Substitutions in a nanobody directed at a bacterial thioesterase-like domain

A glutamate, set on a strand beside methionine, alanine and phenylalanine side chains, placed a negative charge in an otherwise greasy patch of the site examined here. The target was a bacterial fluoroacetyl-CoA-specific thioesterase-like domain-containing protein, and the binder was a nanobody (VHH) of 120 residues. All structures, and the effects of each substitution, were inferred by computation rather than measured.

The target sequence was: MQQNTHLNIDPSLCGKVVRIEENYAEVLLHTTHQMVADERGLVHGGFMFGAADYAAMCAVNDPYVVLGASTSKFVAPVKVGDTVSCMARVVQEKGKKREVAVEAFVDGKLVFEGSFTTFVLDQHVLGE

The starting nanobody sequence was: QVQLVESGGGLVQPGGSLRLSCAASGFTFKDSYMTWVRQAPGKGPEWIAVIGKYFSVFRTDSTKGRFTISRDNAKNTLYLQMTSLKPEDTALYYCAKLDGYLFGGDKEYRGPGTQVTVSS

Predicted starting complex, target first:
């Protein structure tokens, strides 16, 4: 399925889309030294969140999708060099609202679980 | 008490197929993330595939798509369908799950495993 949203994302920061299907997407984040929070190589949680959000937007896959709210659980640390596999699935649709569940794994271990409340607008959120 | 019991292993010729099962009890299976792991003699554990509670699947590249993870929530059972088996697939295969936050001292659960031996 063709990607119809977030086309200008830098994959080195937010991960690479590896699959898009109806109501589903997968993103791989290859973590690098620019993402570390400290000298021990702990990856800043913002990059984990960024990849999860990107996967959630691609699961909705609408040109006018926007994020309204989220809940996030950082269930295990991510360290530099890890490849994070983000799986996003639309679990509820009501009008313009889409609820997206995201699960992320490193080497078979759950590292992130989140819920993303998104909206499909009639036009770009910035107008025009 | 969390309990995971694997079955379906055995001796198989190269190119053959096996279906492994993992019977789960003592927790709400449908709400859990489940993983297959293998351990060959003299090697560390290697994850094979993971399936989320929404049936999303992620698989290791090393099996090159020959192995398929699935779940049946009505039967509290996890499966691994293996095809085109090779001698390098010989290992102890076990299912696993993690509770809670790793840095919170939460427990990893695994079964005793089922042996798969691929030999001509």
């Amino acid at each position: 399925m063709q990607q119809n949203t977030h086309l200008n994302i830098d994959p080195s920061l937010c991960g690479k889309v590896v699959r898009i299907e109806e109501n589903y997407a997968e993103v791989l984040l290859h973590t690098t030294h620019q993402m570390v929070a400290d000298e021990r190589g702990l990856v800043h949680g913002g990059f984990m969140f960024g990849a999860a959000d990107y996967a959630a937007m691609c699961a909705v896959n609408d040109p006018y999708v926007v994020l309204g709210a989220s809940t996030s659980k950082f269930v295990a640390p991510v360290k530099v060099g890890d490849t994070v596999s983000c799986m996003a699935r639309v679990v509820q649709e009501k009008g313009k609202k889409r609820e997206v569940a995201v699960e992320a794994f490193v080497d078979g271990k759950l590292v992130f679980e989140g819920s993303f409340t998104t909206f499909v607008l009639d036009q770009h959120v910035l107008g025009e | 008490q969390v309990q995971l019991v694997e079955s379906g292993g055995g001796l198989v010729q190269p190119g053959g197929s096996l279906r492994l099962s993992c019977a789960a009890s003592g927790f709400t299976f449908k709400d859990s993330y489940m993983t297959w792991v293998r351990q060959a003699p003299g090697k560390g554990p290697e994850w094979i595939a993971v399936i989320g509670k929404y049936f999303s699947v992620f698989r290791t590249d090393s099996t090159k798509g020959r192995f398929t993870i699935s779940r049946d929530n009505a039967k509290n059972t996890l499966y691994l369908q293996m095809t085109s088996l090779k001698p390098e697939d010989t290992a102890l295969y076990y299912c696993a799950k993690l509770d809670g936050y790793l840095f919170g001292g939460d427990k990893e659960y695994r079964g005793p495993g089922t042996q798969v031996t691929v030999s001509s």

Residues were numbered sequentially along each chain, without an antibody numbering scheme. Each variant carried one substitution in the template, meaning the best nanobody up to that point. The first template was the starting design, which could not be placed on the target with confidence.

The prediction for K53→H, in CDR2, was impaired binding to the target. Neither the template nor the variant had a reliable binding geometry, so contacts could not explain the difference. K53 was retained.

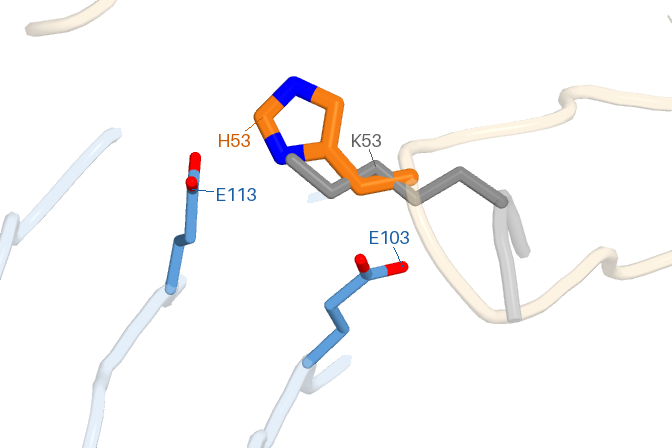
The K53→H substitution near target E103 and E113, with the old side chain in gray, the new one in orange and target residues in blue. Only one of the repeated predictions is pictured each time, with dashes for its possible hydrogen bonds; the text counts only contacts that most of the models share.

When Y54→A was introduced at the next CDR2 position, binding was predicted to weaken. The substitution reduced an aromatic side chain to a methyl group, but with both complexes uncertain, no particular lost interaction could be identified. The starting design remained the template.

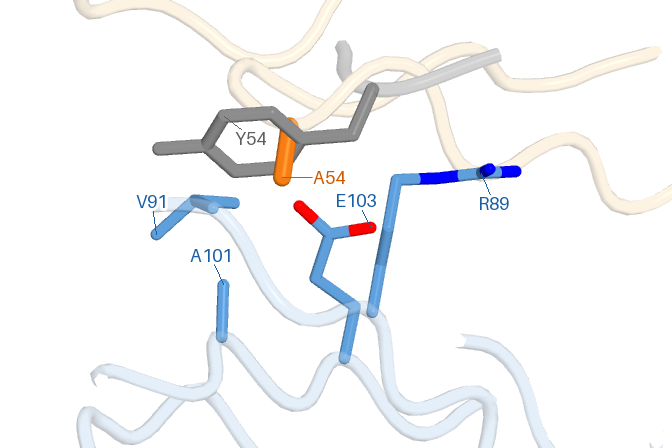
The Y54→A substitution, with target R89, V91, A101 and E103.

Given G100→Y, in CDR3, the variant was expected to surpass the template in binding. The nanobody now took up a well-defined position, with Y100 resting against target V75, in a loop, and L110, on a strand. Glycine had no side chain to offer these hydrophobic residues, and a ring spanning them plausibly anchored CDR3. This variant became the template.

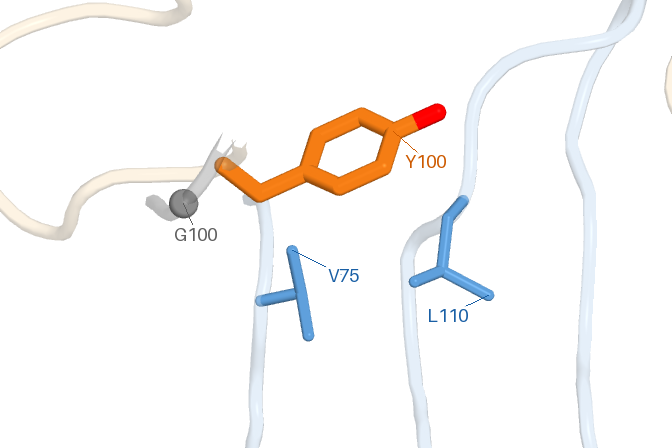
The G100→Y substitution, with target V75 and L110.

Tried again with Y100 in place, K53→H was classed as reducing predicted affinity. K53 had formed a salt bridge with target E113 and a backbone hydrogen bond to target E103. Histidine kept the backbone bond but lost the bridge, presumably because it is shorter and mostly uncharged. Binder F55 gained packing against target Y24, M87 and A88, while binder V50 left target F105, and binder Y54 lost its bond to target R89 and its packing on E103. The lysine was kept.

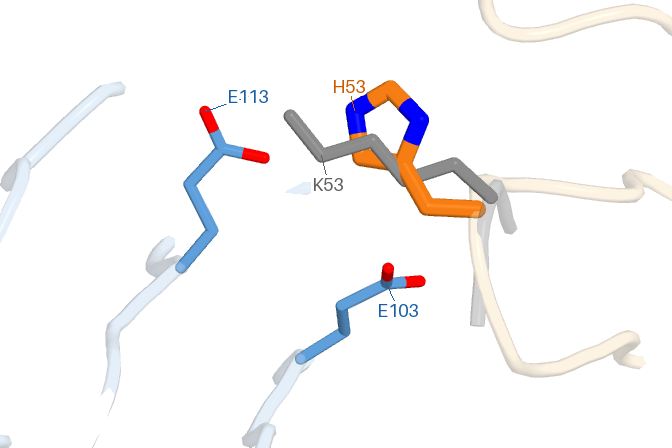
The K53→H substitution in the Y100 template, with target E103 and E113.

The substitution Y54→M led to a decline in predicted binding. In the template, Y54 lay against target V91, A101 and E103, and its backbone hydrogen-bonded to target R89 and E103. With methionine, the complex could no longer be modelled reliably. Together with the alanine result, this suggested that the position needed a broad, rigid ring, for which a flexible hydrophobic chain was a poor replacement.

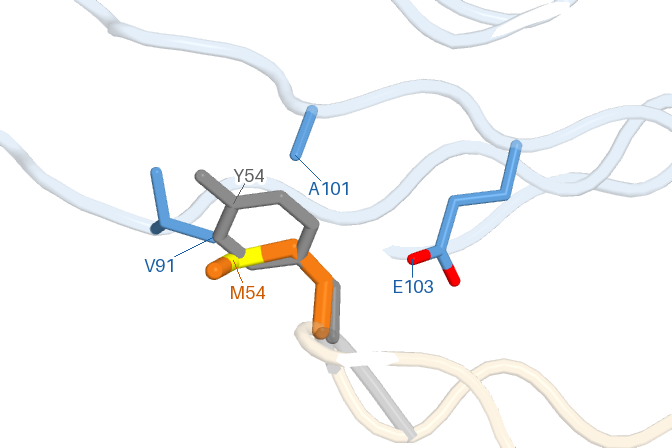
The Y54→M substitution, with target V91, A101 and E103.

For G52→D, also in CDR2, the computed result was severely impaired binding. G52 had only grazed target E103, and the aspartate variant had no dependable placement. An acid so near the glutamate could have been repelled, although a simple lack of room for a side chain was equally plausible. The template was unchanged.

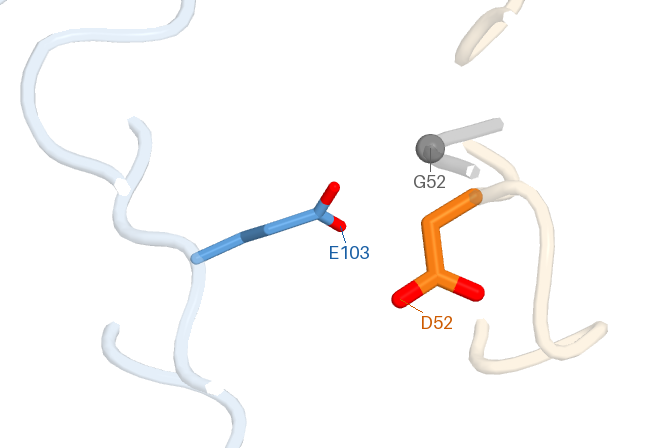
The G52→D substitution, with target E103.

With V50→L introduced into CDR2, binding was expected to weaken. V50 had sat against target F105 and G108, whereas leucine touched only F105. Binder Y33 also lost its packing on F105, and the framework residue W47 lost its packing on target D107. The longer side chain probably held the surfaces apart where valine had fitted closely, and it was not adopted.

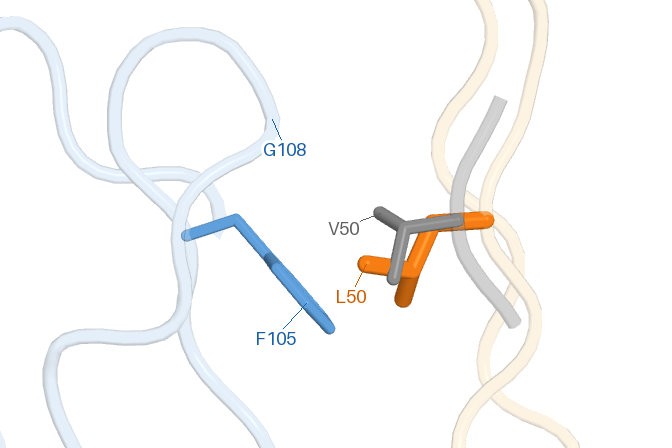
The V50→L substitution, with target F105 and G108.

Given K53→N, the variant was expected to fall far short of the template in binding. Asparagine had neither the charge nor the reach to reproduce the salt bridge to target E113, and no trustworthy complex emerged. Both replacements of K53 thus pointed to a need for a long, positive side chain, although the contacts did not show why asparagine fared worse than histidine.

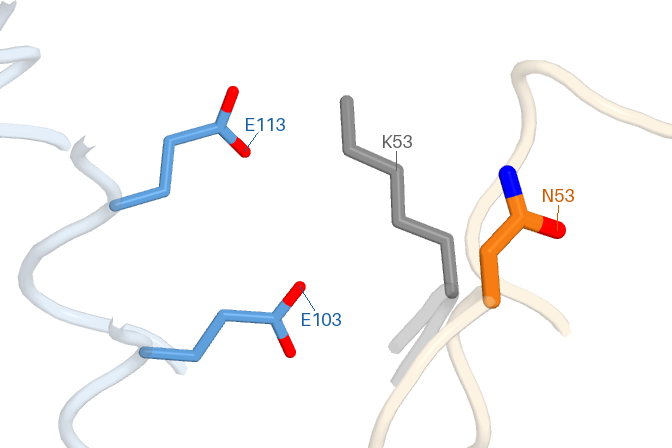
The K53→N substitution, with target E103 and E113.

The CDR2 substitution S56→V was predicted to be affinity-reducing. Serine had nestled against target M87 and E103, hydrogen-bonding to the glutamate through both its side chain and its backbone. Valine, which has no hydroxyl, lost these bonds and merely brushed M87. Binder F55 gained contact with target Y24, M87 and A88, but binder W47 came away from target D107 and G108, and binder V50 from target F105. A small polar residue appeared to seat the loop better, and S56 was kept.

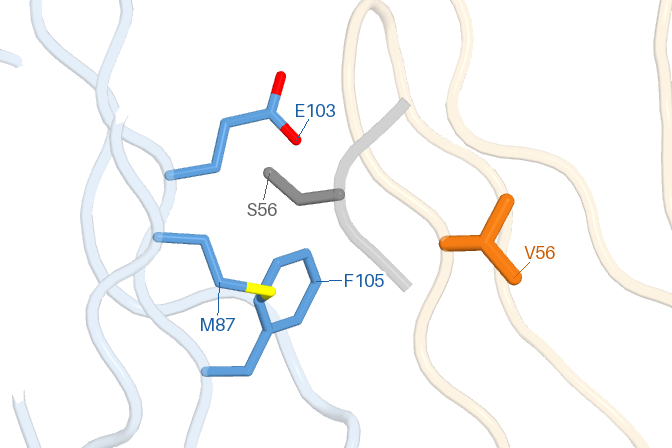
The S56→V substitution, with target M87, E103 and F105.

A change in CDR3, D106→Y, brought an improvement in predicted binding. The aspartate had made no consistent contact, whereas tyrosine lay against target K109, whose long aliphatic chain and positive tip both suit an aromatic partner. Nearby, binder L102 moved from target V75 to K73, and binder F103 and G104 formed main-chain hydrogen bonds with the backbone of V75. The gain may have come from the ring, the backbone pairing or both. Y106 joined Y100 in the template.

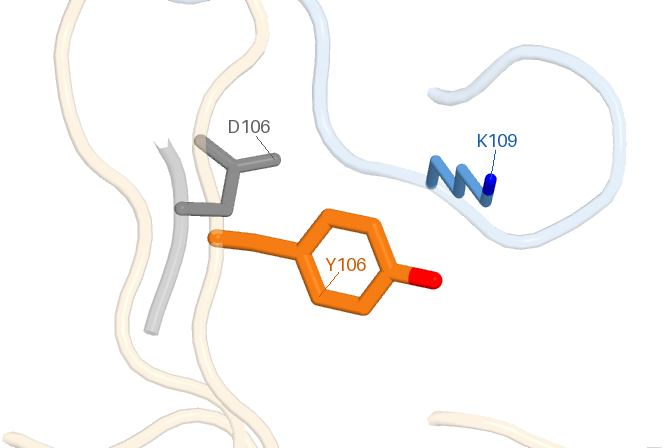
The D106→Y substitution, with target K109.

The prediction for G52→M was greatly impaired binding. Where glycine had lightly touched target E103, methionine left the nanobody without a reliable position. Because a neutral side chain was, like aspartate, so poorly tolerated, charge repulsion could not be the whole explanation. More likely, the position lacked space or required a backbone conformation that favors glycine.

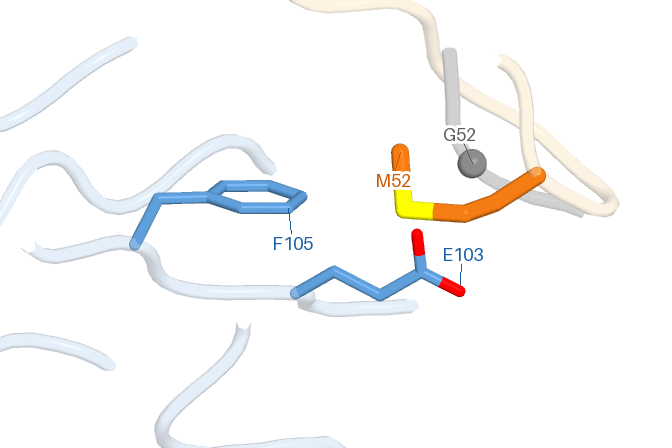
The G52→M substitution, with target E103 and F105.

When Y33→K was introduced into CDR1, binding was predicted to weaken sharply. Y33 had hydrogen-bonded to target E103 and E113 while packing against target E103, F105 and L110. Lysine formed salt bridges with both glutamates and still touched E103 and L110, but it lost F105. Binder K53 also lost its salt bridge and backbone bond, and binder V50 lost target G108. The new lysine seemed to compete for acids that K53 already engaged, so apparent charge complementarity came at the expense of the existing network.

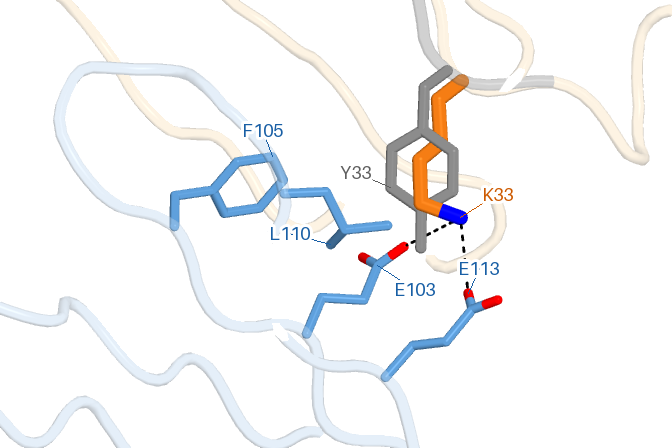
The Y33→K substitution, with target E103, F105, L110 and E113.

Given Y100→A, the variant was expected to bind far less well than the template. In this template, Y100 both packed against target V75 and L110 and hydrogen-bonded to the L110 backbone. With alanine the placement became uncertain, as it had been with glycine, which supported an anchoring role for the tyrosine side chain.

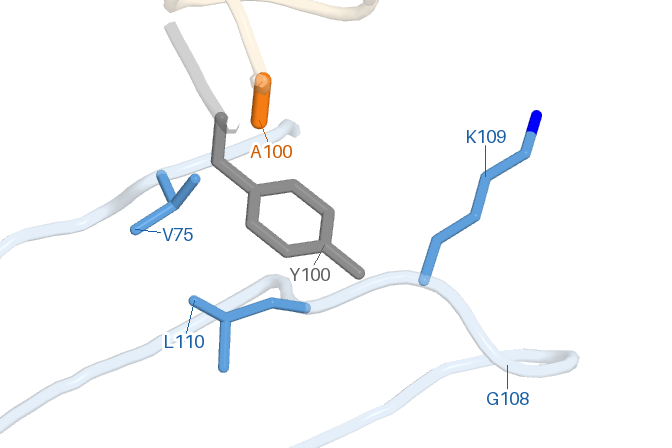
The Y100→A substitution, with target V75, G108, K109 and L110.

The substitution Y33→V was classed as lowering computed affinity. Valine made only glancing contact with target F105 and L110 and could not hydrogen-bond to the glutamates, and binder S56 lost its backbone bond to target E103. The penalty was smaller than with lysine, perhaps because valine introduced no competing charge. Neither replacement supplied a ring and a hydroxyl together, and Y33 stayed.

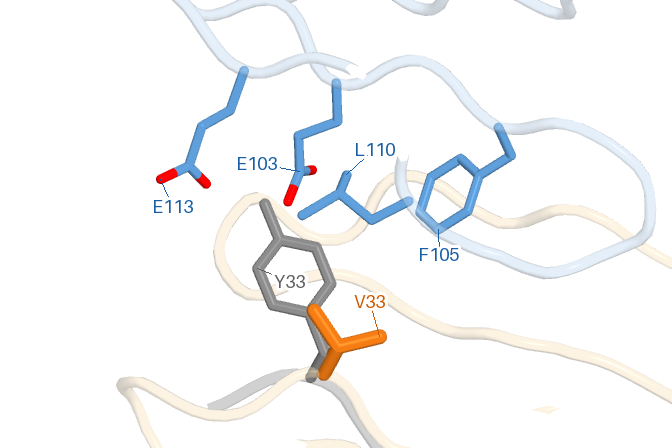
The Y33→V substitution, with target E103, F105, L110 and E113.

The change S56→P produced a decline in modelled binding. Proline has neither a hydroxyl nor a backbone amide hydrogen, and it lost the bonds to target E103 while scarcely reaching target M87. Binder W47 lost target G108, and binder V50 lost target F105 and G108. Binder F55 again settled against target Y24, M87 and A88. As with K53→H and S56→V, those added contacts probably reflected a shifted CDR2, and they did not make up for the losses.

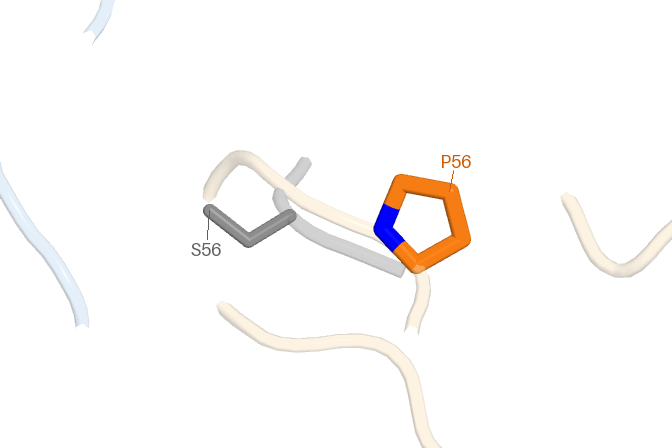
The S56→P substitution, with the previous binder superimposed on the new pose and no target residue near enough to draw.

For G104→L, in CDR3, the computed result was impaired binding. G104 had paired its main chain with that of target V75, whereas leucine made no lasting contact with the target. Binder F103 lost its own backbone bond to V75, and binder L102 returned to packing on that valine. Either the bulk of leucine or its more restricted backbone could have undone the pairing.

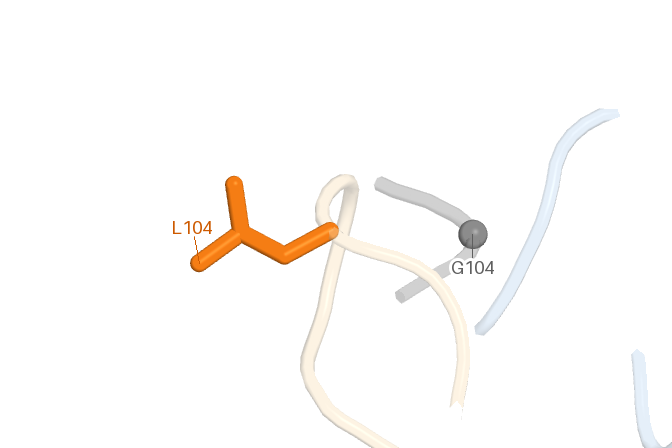
The G104→L substitution, with the previous binder overlaid on the new pose and no target residue near enough to draw.

With G104→A introduced instead, binding was also expected to weaken. The main-chain bonds from binder positions 103 and 104 to target V75 were again lost, and binder L102 left target K73. Since even a methyl group had this effect, the loop probably depended on a conformation or a closeness of approach available to glycine. G104 was retained.

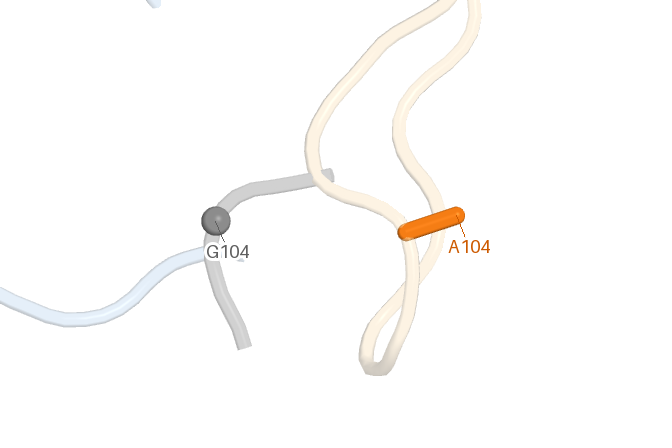
The G104→A substitution, with the previous binder superimposed on the new pose and no target residue near enough to draw.

Given F58→H, in CDR2, the variant was expected to surpass the template in binding by a wide margin. Phenylalanine had contacted target S85, F105, D107 and G108, and histidine kept only F105. However, the binder's framework residue W47 gained a hydrogen bond to the backbone of target D107. The smaller, more polar ring may have suited the edge of this acidic loop and let W47 approach more favorably, although the contacts did not fully explain the size of the gain. H58 was carried forward.

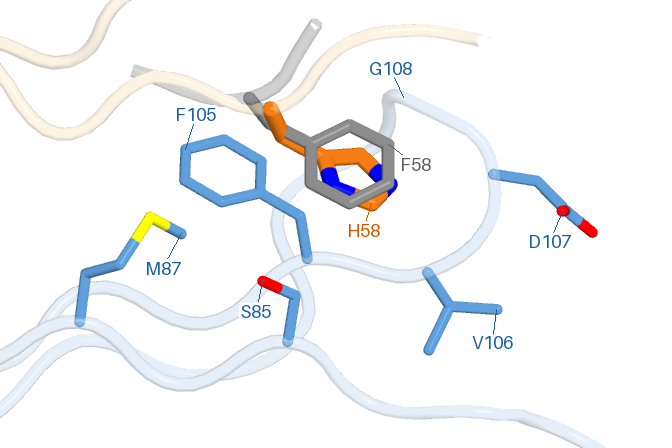
The F58→H substitution, with target S85, M87, F105, V106, D107 and G108.

The best design overall combined F58→H, G100→Y and D106→Y. Its predicted binding was far better than that of the starting nanobody, and its interface was modelled with confidence.

Its sequence was: QVQLVESGGGLVQPGGSLRLSCAASGFTFKDSYMTWVRQAPGKGPEWIAVIGKYFSVHRTDSTKGRFTISRDNAKNTLYLQMTSLKPEDTALYYCAKLDYYLFGGYKEYRGPGTQVTVSS

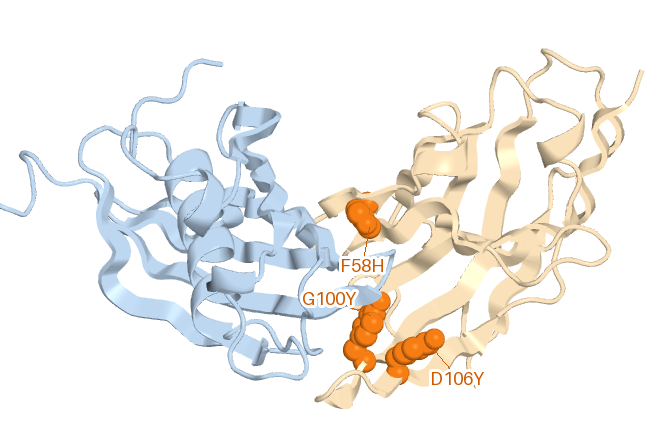
The whole final complex, with the target in pale blue, the binder in pale orange and the side chains that differ from the start as orange spheres.

Taken together, the predictions favored a binder that surrounded target E103 and E113 with well-placed polar groups while covering the hydrophobic residues beside them. In the nanobody, this meant a tyrosine at position 33 bonded to both acids, a long, positive K53 paired with E113, and a small hydroxyl-bearing S56 that joined the CDR2 backbone in bonding to E103. An aromatic Y54 covered target V91 and A101. Target F105 and the loop at D107 and G108 were best met by the binder's compact V50 and framework W47, with histidine preferred to phenylalanine at position 58. In CDR3, the predictions favored Y100 across target V75 and L110, Y106 against target K109, and a glycine at position 104 that allowed main-chain pairing with target V75.

The predictions disfavored adding side chains at binder G52 or G104, enlarging V50, removing the charge of K53 or the hydrogen-bond donors of S56, and giving up the rings at positions 33, 54 and 100. New contacts were not a sufficient guide, since variants that gained salt bridges or packing while disturbing the network around the target's glutamates were predicted to bind less well.